The starting design was an antibody Fv modelled against the chemotaxis protein CheW from Treponema. Its aromatic CDR-H3 lay across target strands and an adjacent helix, flanked by the other VH loops and by VL.

Target sequence: MAERTWFVFTTGQKKYALLSSEIKEILRNVPVFALPFVPEYIDGILNRYGEPYAVIDPSPLLGDAKQNSALFIVLKSESHICLRITDVLEFQTIADSKLKYFSNSEGQSYYECSFEFDGTEVLVLNPLAFIEKVEKDIEAS

Starting design: VH: EVQLQQSGPELEKPGASVKISCKASGYINRASVMNWVKQSNGKSLEWIGNIYASSGSTSYNQKFKGRATLTVDKSSSTAYMQLKSLTSEDSAVYYCARSFYFFQALFYWGQGTTLTVSS VL: DIQMTQSPASLSASVGETVTITCRASKNTYGQTAWYQQKQGKSPQLLVYNTNILEEGVPSRFSGSGSGTQFSLKINSLQPEDFGSYYCQHFSRYTTTFGGGTKLEIK

Predicted starting complex, target first:
């Protein structure tokens, strides 16, 4: 029986998820320091164990207003990127058969798939799309 | 922690080229930017340039553009700086130093490589 | 393009004193500053980044400040291990520049 555990959270007004295995850590109440010369969706940096991590607000990239919460997902990749989130909801184990993949999603999609939870749609984020967006936008300057 | 180990001292003649290596103790990840800094007379520091590990993109201080070449070999976790057309004014200690692509402060430094250019 | 003037070039002070080292940019770049300490015969080490954030392990007697064209490193209650050279580094949009350095000697 194929099933996976999803970390369900909000940013902006919608529910999102990431695979629990794609998350290194969730940080709370860590100070964020603004950076000059970065796109608006980059809130700045935070310090984790003596190293900087870029803080990304995914909301404006997903069509929603910027957030000012104190919760951050550190991605497991070695990208040094954190996603600012609004609220933690829960971990959910979902059968793979309940995942709805988007038809012919292309290139710059921030979503991989969706599933239903508590009568609402939860959108699964593609963390690599955010990582590549940040790298491209920073290096293009 | 992260350690940057540079190649040993170099003695060269004017007009020659030198290539200095900088090996990271771990691996050079996609967030890494390797910087090179010149220290003359044990005092003044000059930024030479940097290279982005993710893309291989380079930026150079105009003073060194055309003479310095920066490269990274991800498989060996080693960054290189080649400096050509050497003069006695290139005699200095050269450092590699690591920053992050979104933030340029130099969090980790190599031990330095002394270059002596004499006629 | 951007020149950084670091002052003083040398400084002598007694243990327990408070000292301030300054860096001035030739124009406002809206950029940020880092500070490094270099002990004799050793590599520089990061003390302060993003103008006022202490790196991990740096004693709280160090502090950074500044904006616009003027940036400072303050060392409260100097200790014997604080002697050495200090450098600022300023980051503008396209370039980075070091200050000329300050040699701090403890009496």
């Amino acid at each position: 029986m194929a099933e996976r555990t999803w970390f369900v959270f909000t940013t902006g007004q919608k529910k999102y998820a990431l695979l629990s295995s794609e998350i290194k850590e969730i940080l709370r109440n860590v100070p964020v320091f603004a950076l000059p010369f970065v796109p608006e969706y980059i809130d700045g940096i935070l310090n984790r164990y003596g190293e900087p991590y870029a803080v990304i607000d995914p909301s404006p990239l997903l069509g929603d207003a910027k957030q000012n919460s104190a919760l951050f997902i550190v991605l497991k990749s070695e990208s040094h990127i954190c996603l600012r989130i609004t609220d933690v909801l829960e971990f959910q184990t979902i059968a793979d058969s309940k995942l709805k993949y988007f038809s012919n999603s292309e290139g710059q999609s921030y979503y991989e798939c969706s599933f239903e939870f508590d009568g609402t749609e939860v959108l699964v984020l593609n963390p690599l799309a955010f990582i590549e967006k940040v790298e491209k936008d920073i290096e293009a300057s | 922690e992260v350690q940057l180990q540079q190649s040993g001292p170099e003695l060269e003649k004017p007009g020659a080229s030198v290539k200095i290596s900088c090996k990271a103790s771990g691996y050079i990840n996609r967030a890494s930017v390797m910087n090179w800094v010149k220290q003359s007379n044990g005092k003044s520091l000059e930024w030479i340039g940097n290279i982005y590990a993710s893309s291989g993109s380079t930026s150079y201080n105009q003073k060194f553009k055309g003479r310095a070449t920066l490269t990274v070999d991800k498989s060996s976790s080693t960054a290189y700086m080649q400096l050509k057309s050497l003069t006695s004014e290139d005699s200095a200690v050269y450092y590699c130093a690591r920053s992050f692509y979104f933030f340029q402060a130099l969090f980790y430094w190599g031990q330095g490589t002394t270059l002596t250019v004499s006629s | 393009d951007i020149q950084m003037t670091q002052s003083p070039a040398s400084l002598s002070a007694s243990v327990g004193e408070t000292v301030t080292i300054t860096c001035r940019a030739s124009k406002n770049t809206y950029g940020q500053t880092a500070w490094y300490q270099q002990k004799q015969g050793k590599s520089p080490q990061l003390l302060v980044y993003n103008t006022n954030i202490l790196e991990e392990g740096v004693p709280s007697r160090f502090s950074g400040s500044g904006s616009g064209t003027q940036f400072s490193l303050k060392i409260n209650s100097l200790q014997p291990e604080d002697f050495g050279s200090y450098y600022c580094q300023h980051f503008s949009r396209y370039t980075t520049t070091f200050g000329g350095g300050t040699k701090l000697e403890i009496k």

All structures and effects on binding described here were computed predictions, not laboratory measurements. Residues are numbered sequentially along each chain.

VH Phe100, Phe102 and Phe103 together covered target Ile45, Pro52 and His80, while VH Arg30, Tyr52 and Tyr101 met the helix bearing Glu135 and Glu139. VL lay along target Phe33 to Phe37 and near Asn47. Each step made one substitution in the parent sequence, the best design up to that point.

## Step 1: VH Tyr101

With phenylalanine in place of VH Tyr101, the predicted complex strengthened. The CDR-H3 ring still rested on target Val134, Glu135 and Ile138, and now reached Ile81. Shedding the hydroxyl probably suited this largely nonpolar patch. The substitution was carried forward.

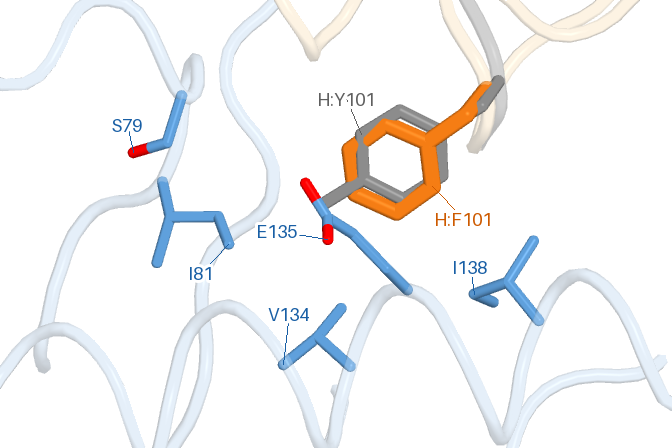
Phenylalanine (orange) in place of VH Tyr101 (gray), with target Ile81, Val134, Glu135 and Ile138 in blue. Throughout, dashed lines are the polar contacts of just the one model drawn; the text counts only contacts that most of the models share.

## Step 2: VH Arg30

Lysine in place of VH Arg30 made the modelled interface much weaker. In CDR-H1, arginine had formed a salt bridge with target Glu135 and lain against Ser79 and Ile131. Lysine only grazed Glu78 and Glu135, and VH Phe101 lost target Ile81. Positive charge alone was apparently insufficient.

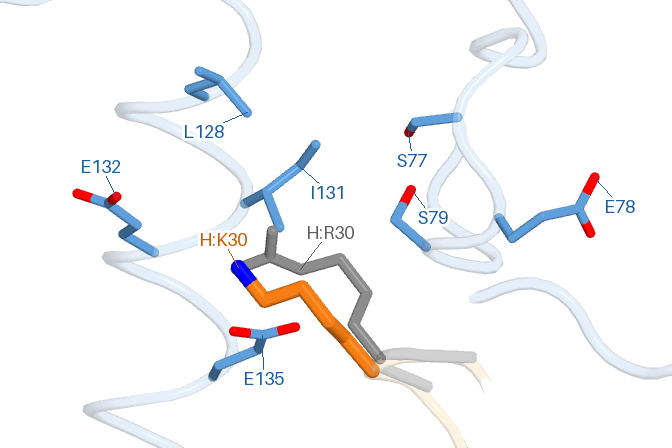
Lysine in place of VH Arg30, near target Glu78, Ser79, Ile131 and Glu135.

## Step 3: VH Arg30

Once the binder acquired tyrosine in place of VH Arg30, the complex was predicted to be far less stable. The variant could not be placed reliably, so its contacts were unknown, although a neutral ring could not have supplied the salt bridge to target Glu135.

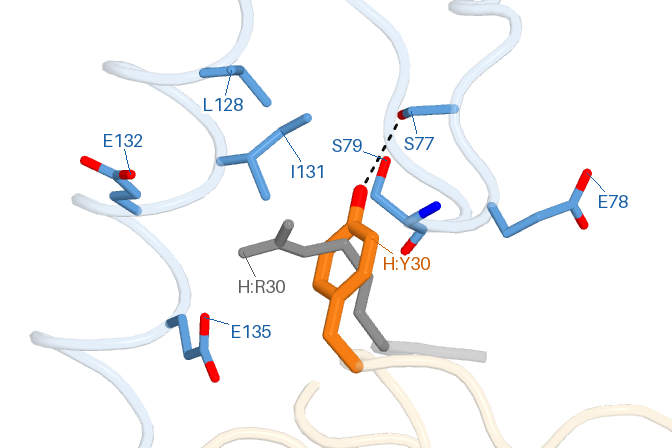
Tyrosine in place of VH Arg30, with target Ser79, Ile131 and Glu135.

## Step 4: VH Phe103

The variant with tryptophan in place of VH Phe103 looked like a setback in the predictions. This CDR-H3 residue kept target Leu35 but exchanged Ile45 for Pro36, while VH Asn29 and Ala31 lost target Glu78 and Ser79, respectively. The larger ring may have displaced the binder, and phenylalanine was retained.

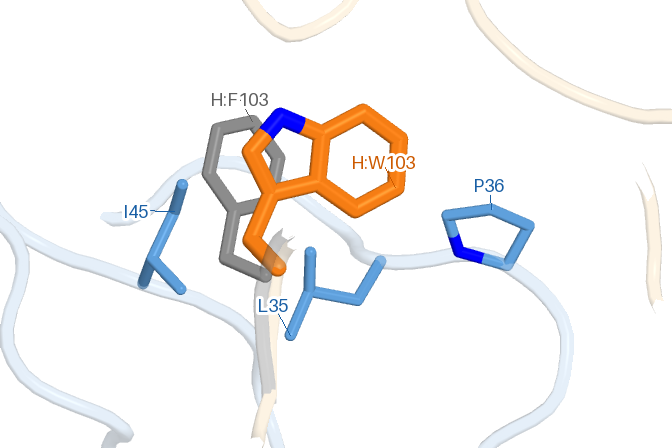
Tryptophan in place of VH Phe103, beside target Leu35, Pro36 and Ile45.

## Step 5: VL Asn50

Introducing arginine in place of VL Asn50 brought a steep decline in predicted binding. The CDR-L2 asparagine had hydrogen-bonded to the backbone of target Ala34. No dependable arrangement emerged for the variant, leaving it conjectural that a long, charged side chain did not fit there.

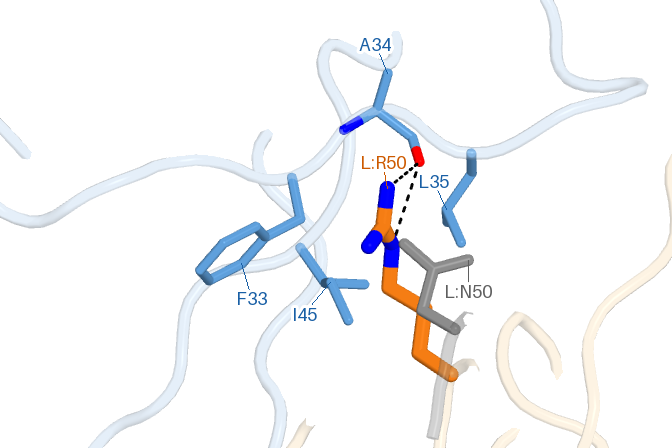
Arginine in place of VL Asn50, with target Phe33, Ala34, Leu35 and Ile45.

## Step 6: VH Phe102

With histidine in place of VH Phe102, computed affinity fell sharply. Histidine kept the contacts with target Pro52, Tyr53, Ala54 and His80 and added a hydrogen bond to the Pro52 backbone, but both it and VH Phe103 lost target Ile45. The polar bond seemingly could not repay the lost hydrophobic packing.

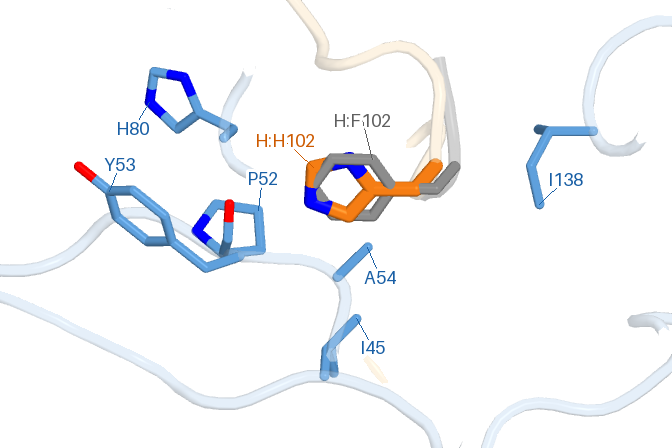
Histidine in place of VH Phe102, among target Ile45, Pro52, Tyr53, Ala54 and His80.

## Step 7: VH Tyr27

With lysine in place of VH Tyr27, the predicted complex stayed about as strong as before. The CDR-H1 tyrosine had leaned on target Glu78, whereas lysine found no lasting partner despite its complementary charge. That contact probably mattered little, and the parent sequence was kept.

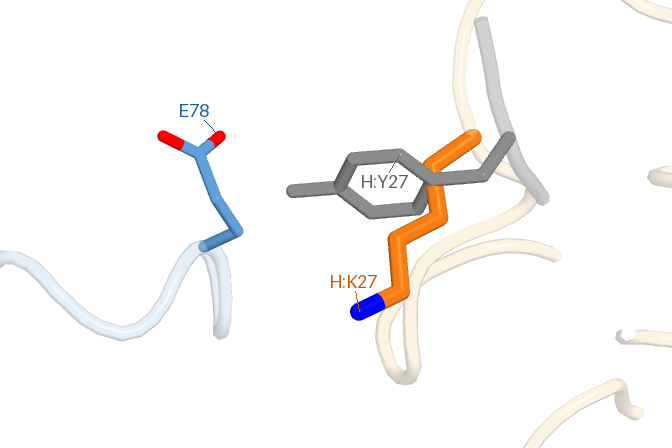
Lysine in place of VH Tyr27, with target Glu78.

## Step 8: VH Arg30

Histidine in place of VH Arg30 left the modelled interface far weaker. It touched and hydrogen-bonded to target Glu135, but the salt bridge and the packing against Ser79 and Ile131 disappeared, and VH Phe100 lost target Glu51. All three replacements suggested that this site needed arginine's reach and broad, charged guanidinium group together.

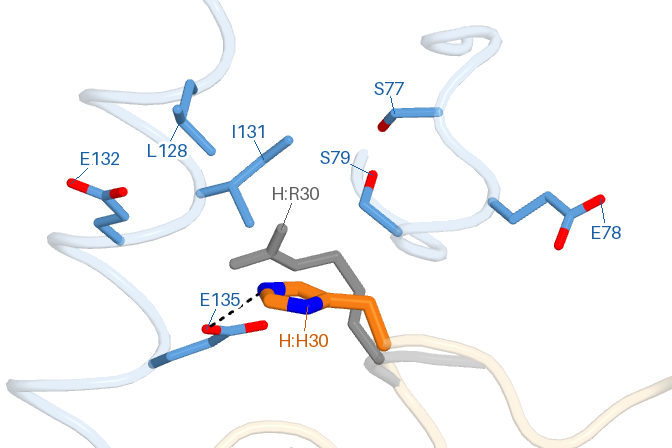
Histidine in place of VH Arg30, near target Ser79, Ile131 and Glu135.

## Step 9: VH Tyr52

When the binder acquired isoleucine in place of VH Tyr52, the computed complex was less stable. The CDR-H2 ring had lain against target Glu139, which isoleucine scarcely reached. A shorter, branched side chain presumably offered too little surface, and tyrosine stayed.

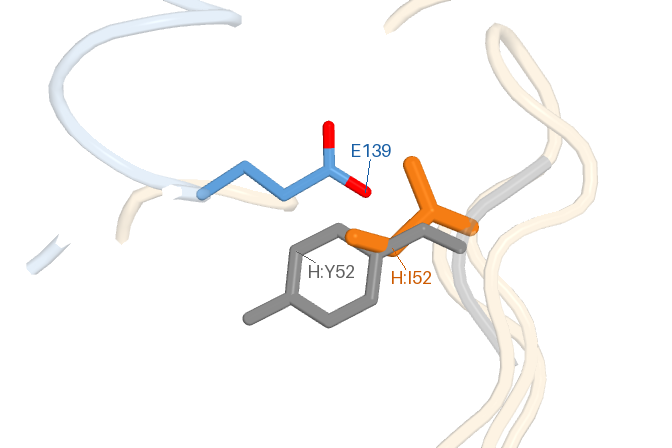
Isoleucine in place of VH Tyr52, beside target Glu139.

## Step 10: VH Phe101

The variant with tryptophan in place of VH Phe101 was predicted to be a large step backward. Both rings met target Ile81, Val134, Glu135 and Ile138, so the contacts did not explain the loss. The bulkier indole may have fitted less comfortably.

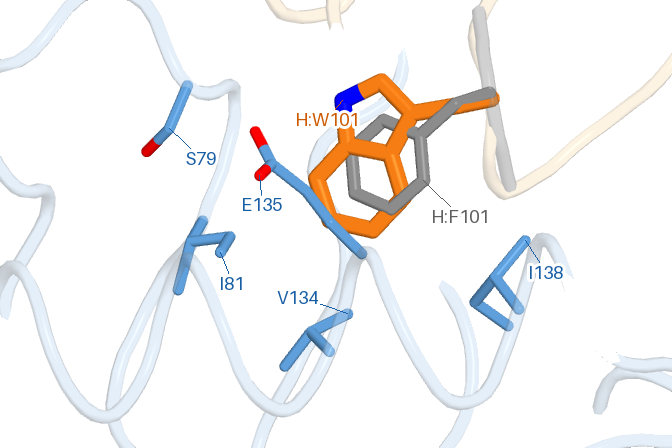
Tryptophan in place of VH Phe101, among target Ile81, Val134, Glu135 and Ile138.

## Step 11: VH Phe101

Introducing arginine in place of VH Phe101 produced a severe drop in expected binding. No trustworthy placement was obtained. Although target Glu135 was nearby, a charged group plausibly made a poor partner for Ile81, Val134 and Ile138, which the ring had covered.

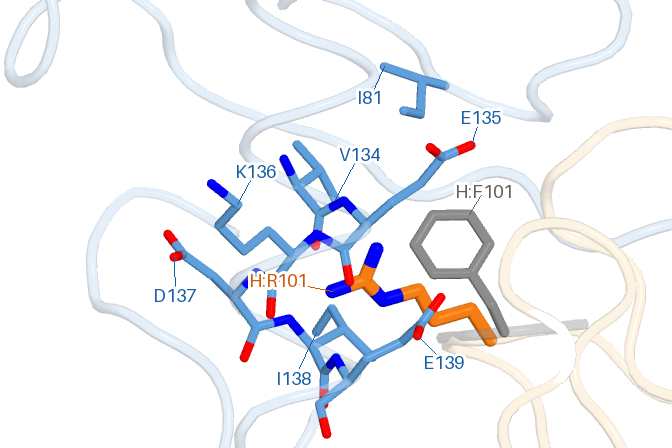
Arginine in place of VH Phe101, overlaid on the earlier design's pose, with target Ile81, Val134, Glu135 and Ile138.

## Step 12: VL Glu55

With glutamine in place of VL Glu55, predicted affinity rose. The CDR-L2 glutamate had only brushed target Asn47 and Gly50, whereas glutamine settled against Gly50 and hydrogen-bonded to its backbone. Unlike a carboxylate, an amide can donate a hydrogen bond, which probably accounted for the gain. Gln55 joined VH Phe101 in the parent sequence.

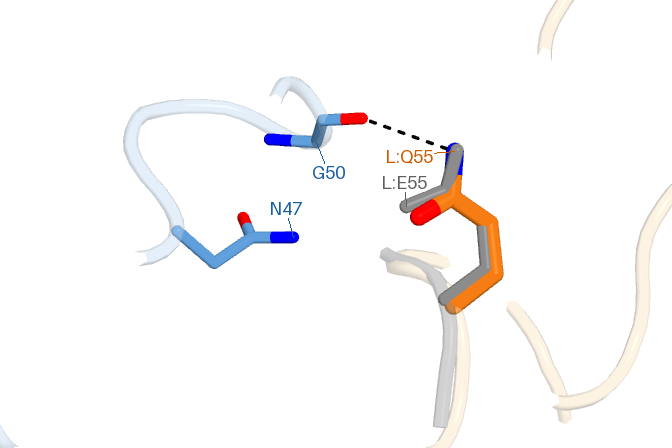
Glutamine in place of VL Glu55, beside target Asn47 and Gly50.

## Step 13: VH Phe101

Owing to leucine in place of VH Phe101, the modelled complex weakened greatly. Leucine kept target Glu135 and Ile138 but gave up Ile81 and Val134 for Glu139. Elsewhere, VH Ser54 met target Glu135 and VL Gln32 met target Pro36, while VL Gln55 no longer packed against target Gly50. Hydrophobicity without the shape of a six-membered ring appeared inadequate, so phenylalanine remained.

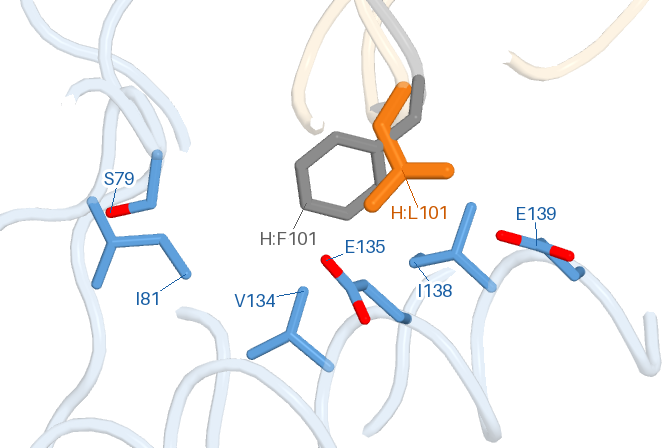
Leucine in place of VH Phe101, with target Ile81, Val134, Glu135, Ile138 and Glu139.

## Step 14: VL Gly31

The variant with asparagine in place of VL Gly31 looked like an improvement in the predictions. Glycine had skimmed target Phe37, and asparagine made no persistent contact. However, its CDR-L1 neighbours Tyr30 and Gln32 came to rest on target Pro36, and VL Arg93 left target Phe37 to hydrogen-bond to the Ile138 backbone. The benefit was probably indirect, perhaps from reshaping or stiffening the loop. The substitution was carried forward.

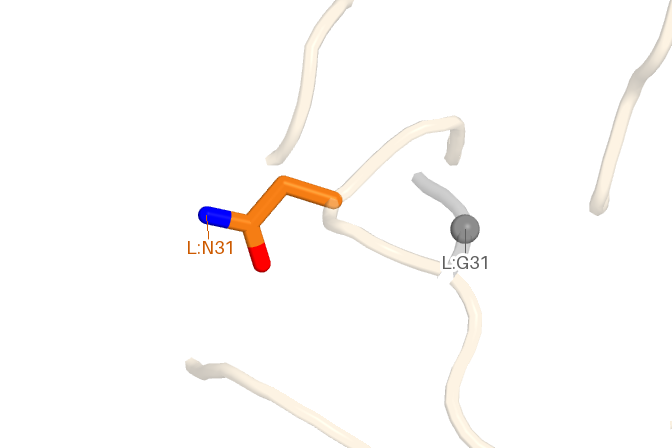
Asparagine in place of VL Gly31, with the old binder overlaid on the new pose and no target residue close enough to draw.

## Step 15: VL Arg93

Lysine in place of VL Arg93 left the computed interface neither clearly stronger nor weaker. The CDR-L3 arginine had touched target Ile138 and Glu139, bonding to the Ile138 backbone. Lysine stayed against Glu139 and bonded to the backbones of Glu139 and Ser141, while VH Tyr27 gained contact with target Glu78. The exchange seemed even, and arginine was kept.

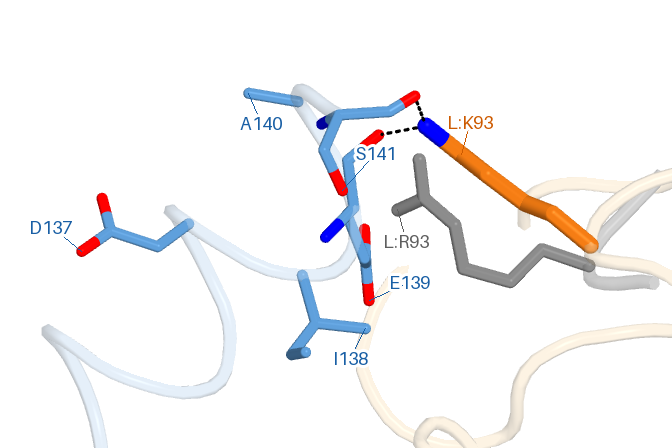
Lysine in place of VL Arg93, beside target Asp137 to Ser141.

## Step 16: VL Ile53

Given serine in place of VL Ile53, the complex was predicted to be about as stable as before. The CDR-L2 contact with target Phe33 became marginal, while VH Ser54 gained a hydrogen bond to target Glu139. Either the packing contributed little or the new bond offset its loss. The parent sequence stood.

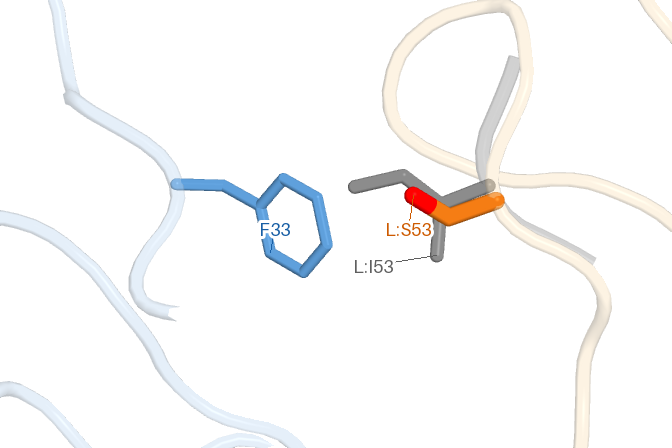
Serine in place of VL Ile53, beside target Phe33.

## The resulting design

The best design combined phenylalanine in place of VH Tyr101, glutamine in place of VL Glu55 and asparagine in place of VL Gly31. It was predicted to bind far better than the starting design, with a confidently modelled interface.

Final design: VH: EVQLQQSGPELEKPGASVKISCKASGYINRASVMNWVKQSNGKSLEWIGNIYASSGSTSYNQKFKGRATLTVDKSSSTAYMQLKSLTSEDSAVYYCARSFFFFQALFYWGQGTTLTVSS VL: DIQMTQSPASLSASVGETVTITCRASKNTYNQTAWYQQKQGKSPQLLVYNTNILQEGVPSRFSGSGSGTQFSLKINSLQPEDFGSYYCQHFSRYTTTFGGGTKLEIK

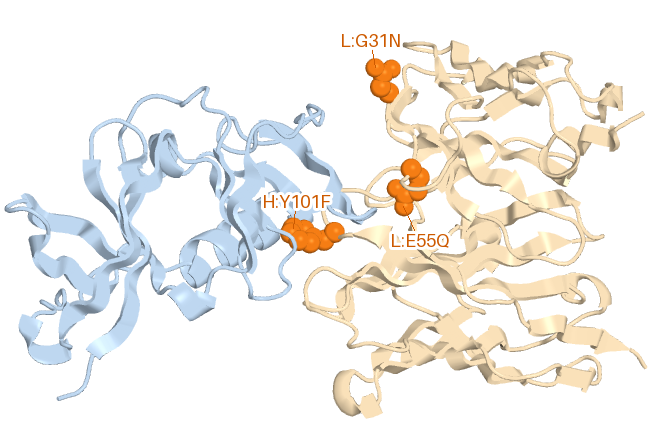
The whole final complex, with the target pale blue, the binder pale orange and side chains differing from the start as orange spheres.

Against CheW, the predictions favored a CDR-H3 core of phenylalanines: VH Phe101 on target Val134 and Ile138, VH Phe102 on the strands around Ile45 and Pro52, and VH Phe103 on Leu35 and Ile45. Along the target's acidic helix, they favored arginine at VH 30 for Glu135 and tyrosine at VH 52 for Glu139. In VL, they preferred neutral amides: Asn50 and Gln55 near the target backbone, and Asn31, apparently acting through its neighbours.

VH 27, VL 53 and VL 93 each tolerated the one alternative tried. The predictions weighed against tryptophan at VH 101 or 103, leucine or arginine at VH 101, a polar ring at VH 102, isoleucine at VH 52, arginine at VL 50, and every tested replacement of VH Arg30, even one that preserved its charge.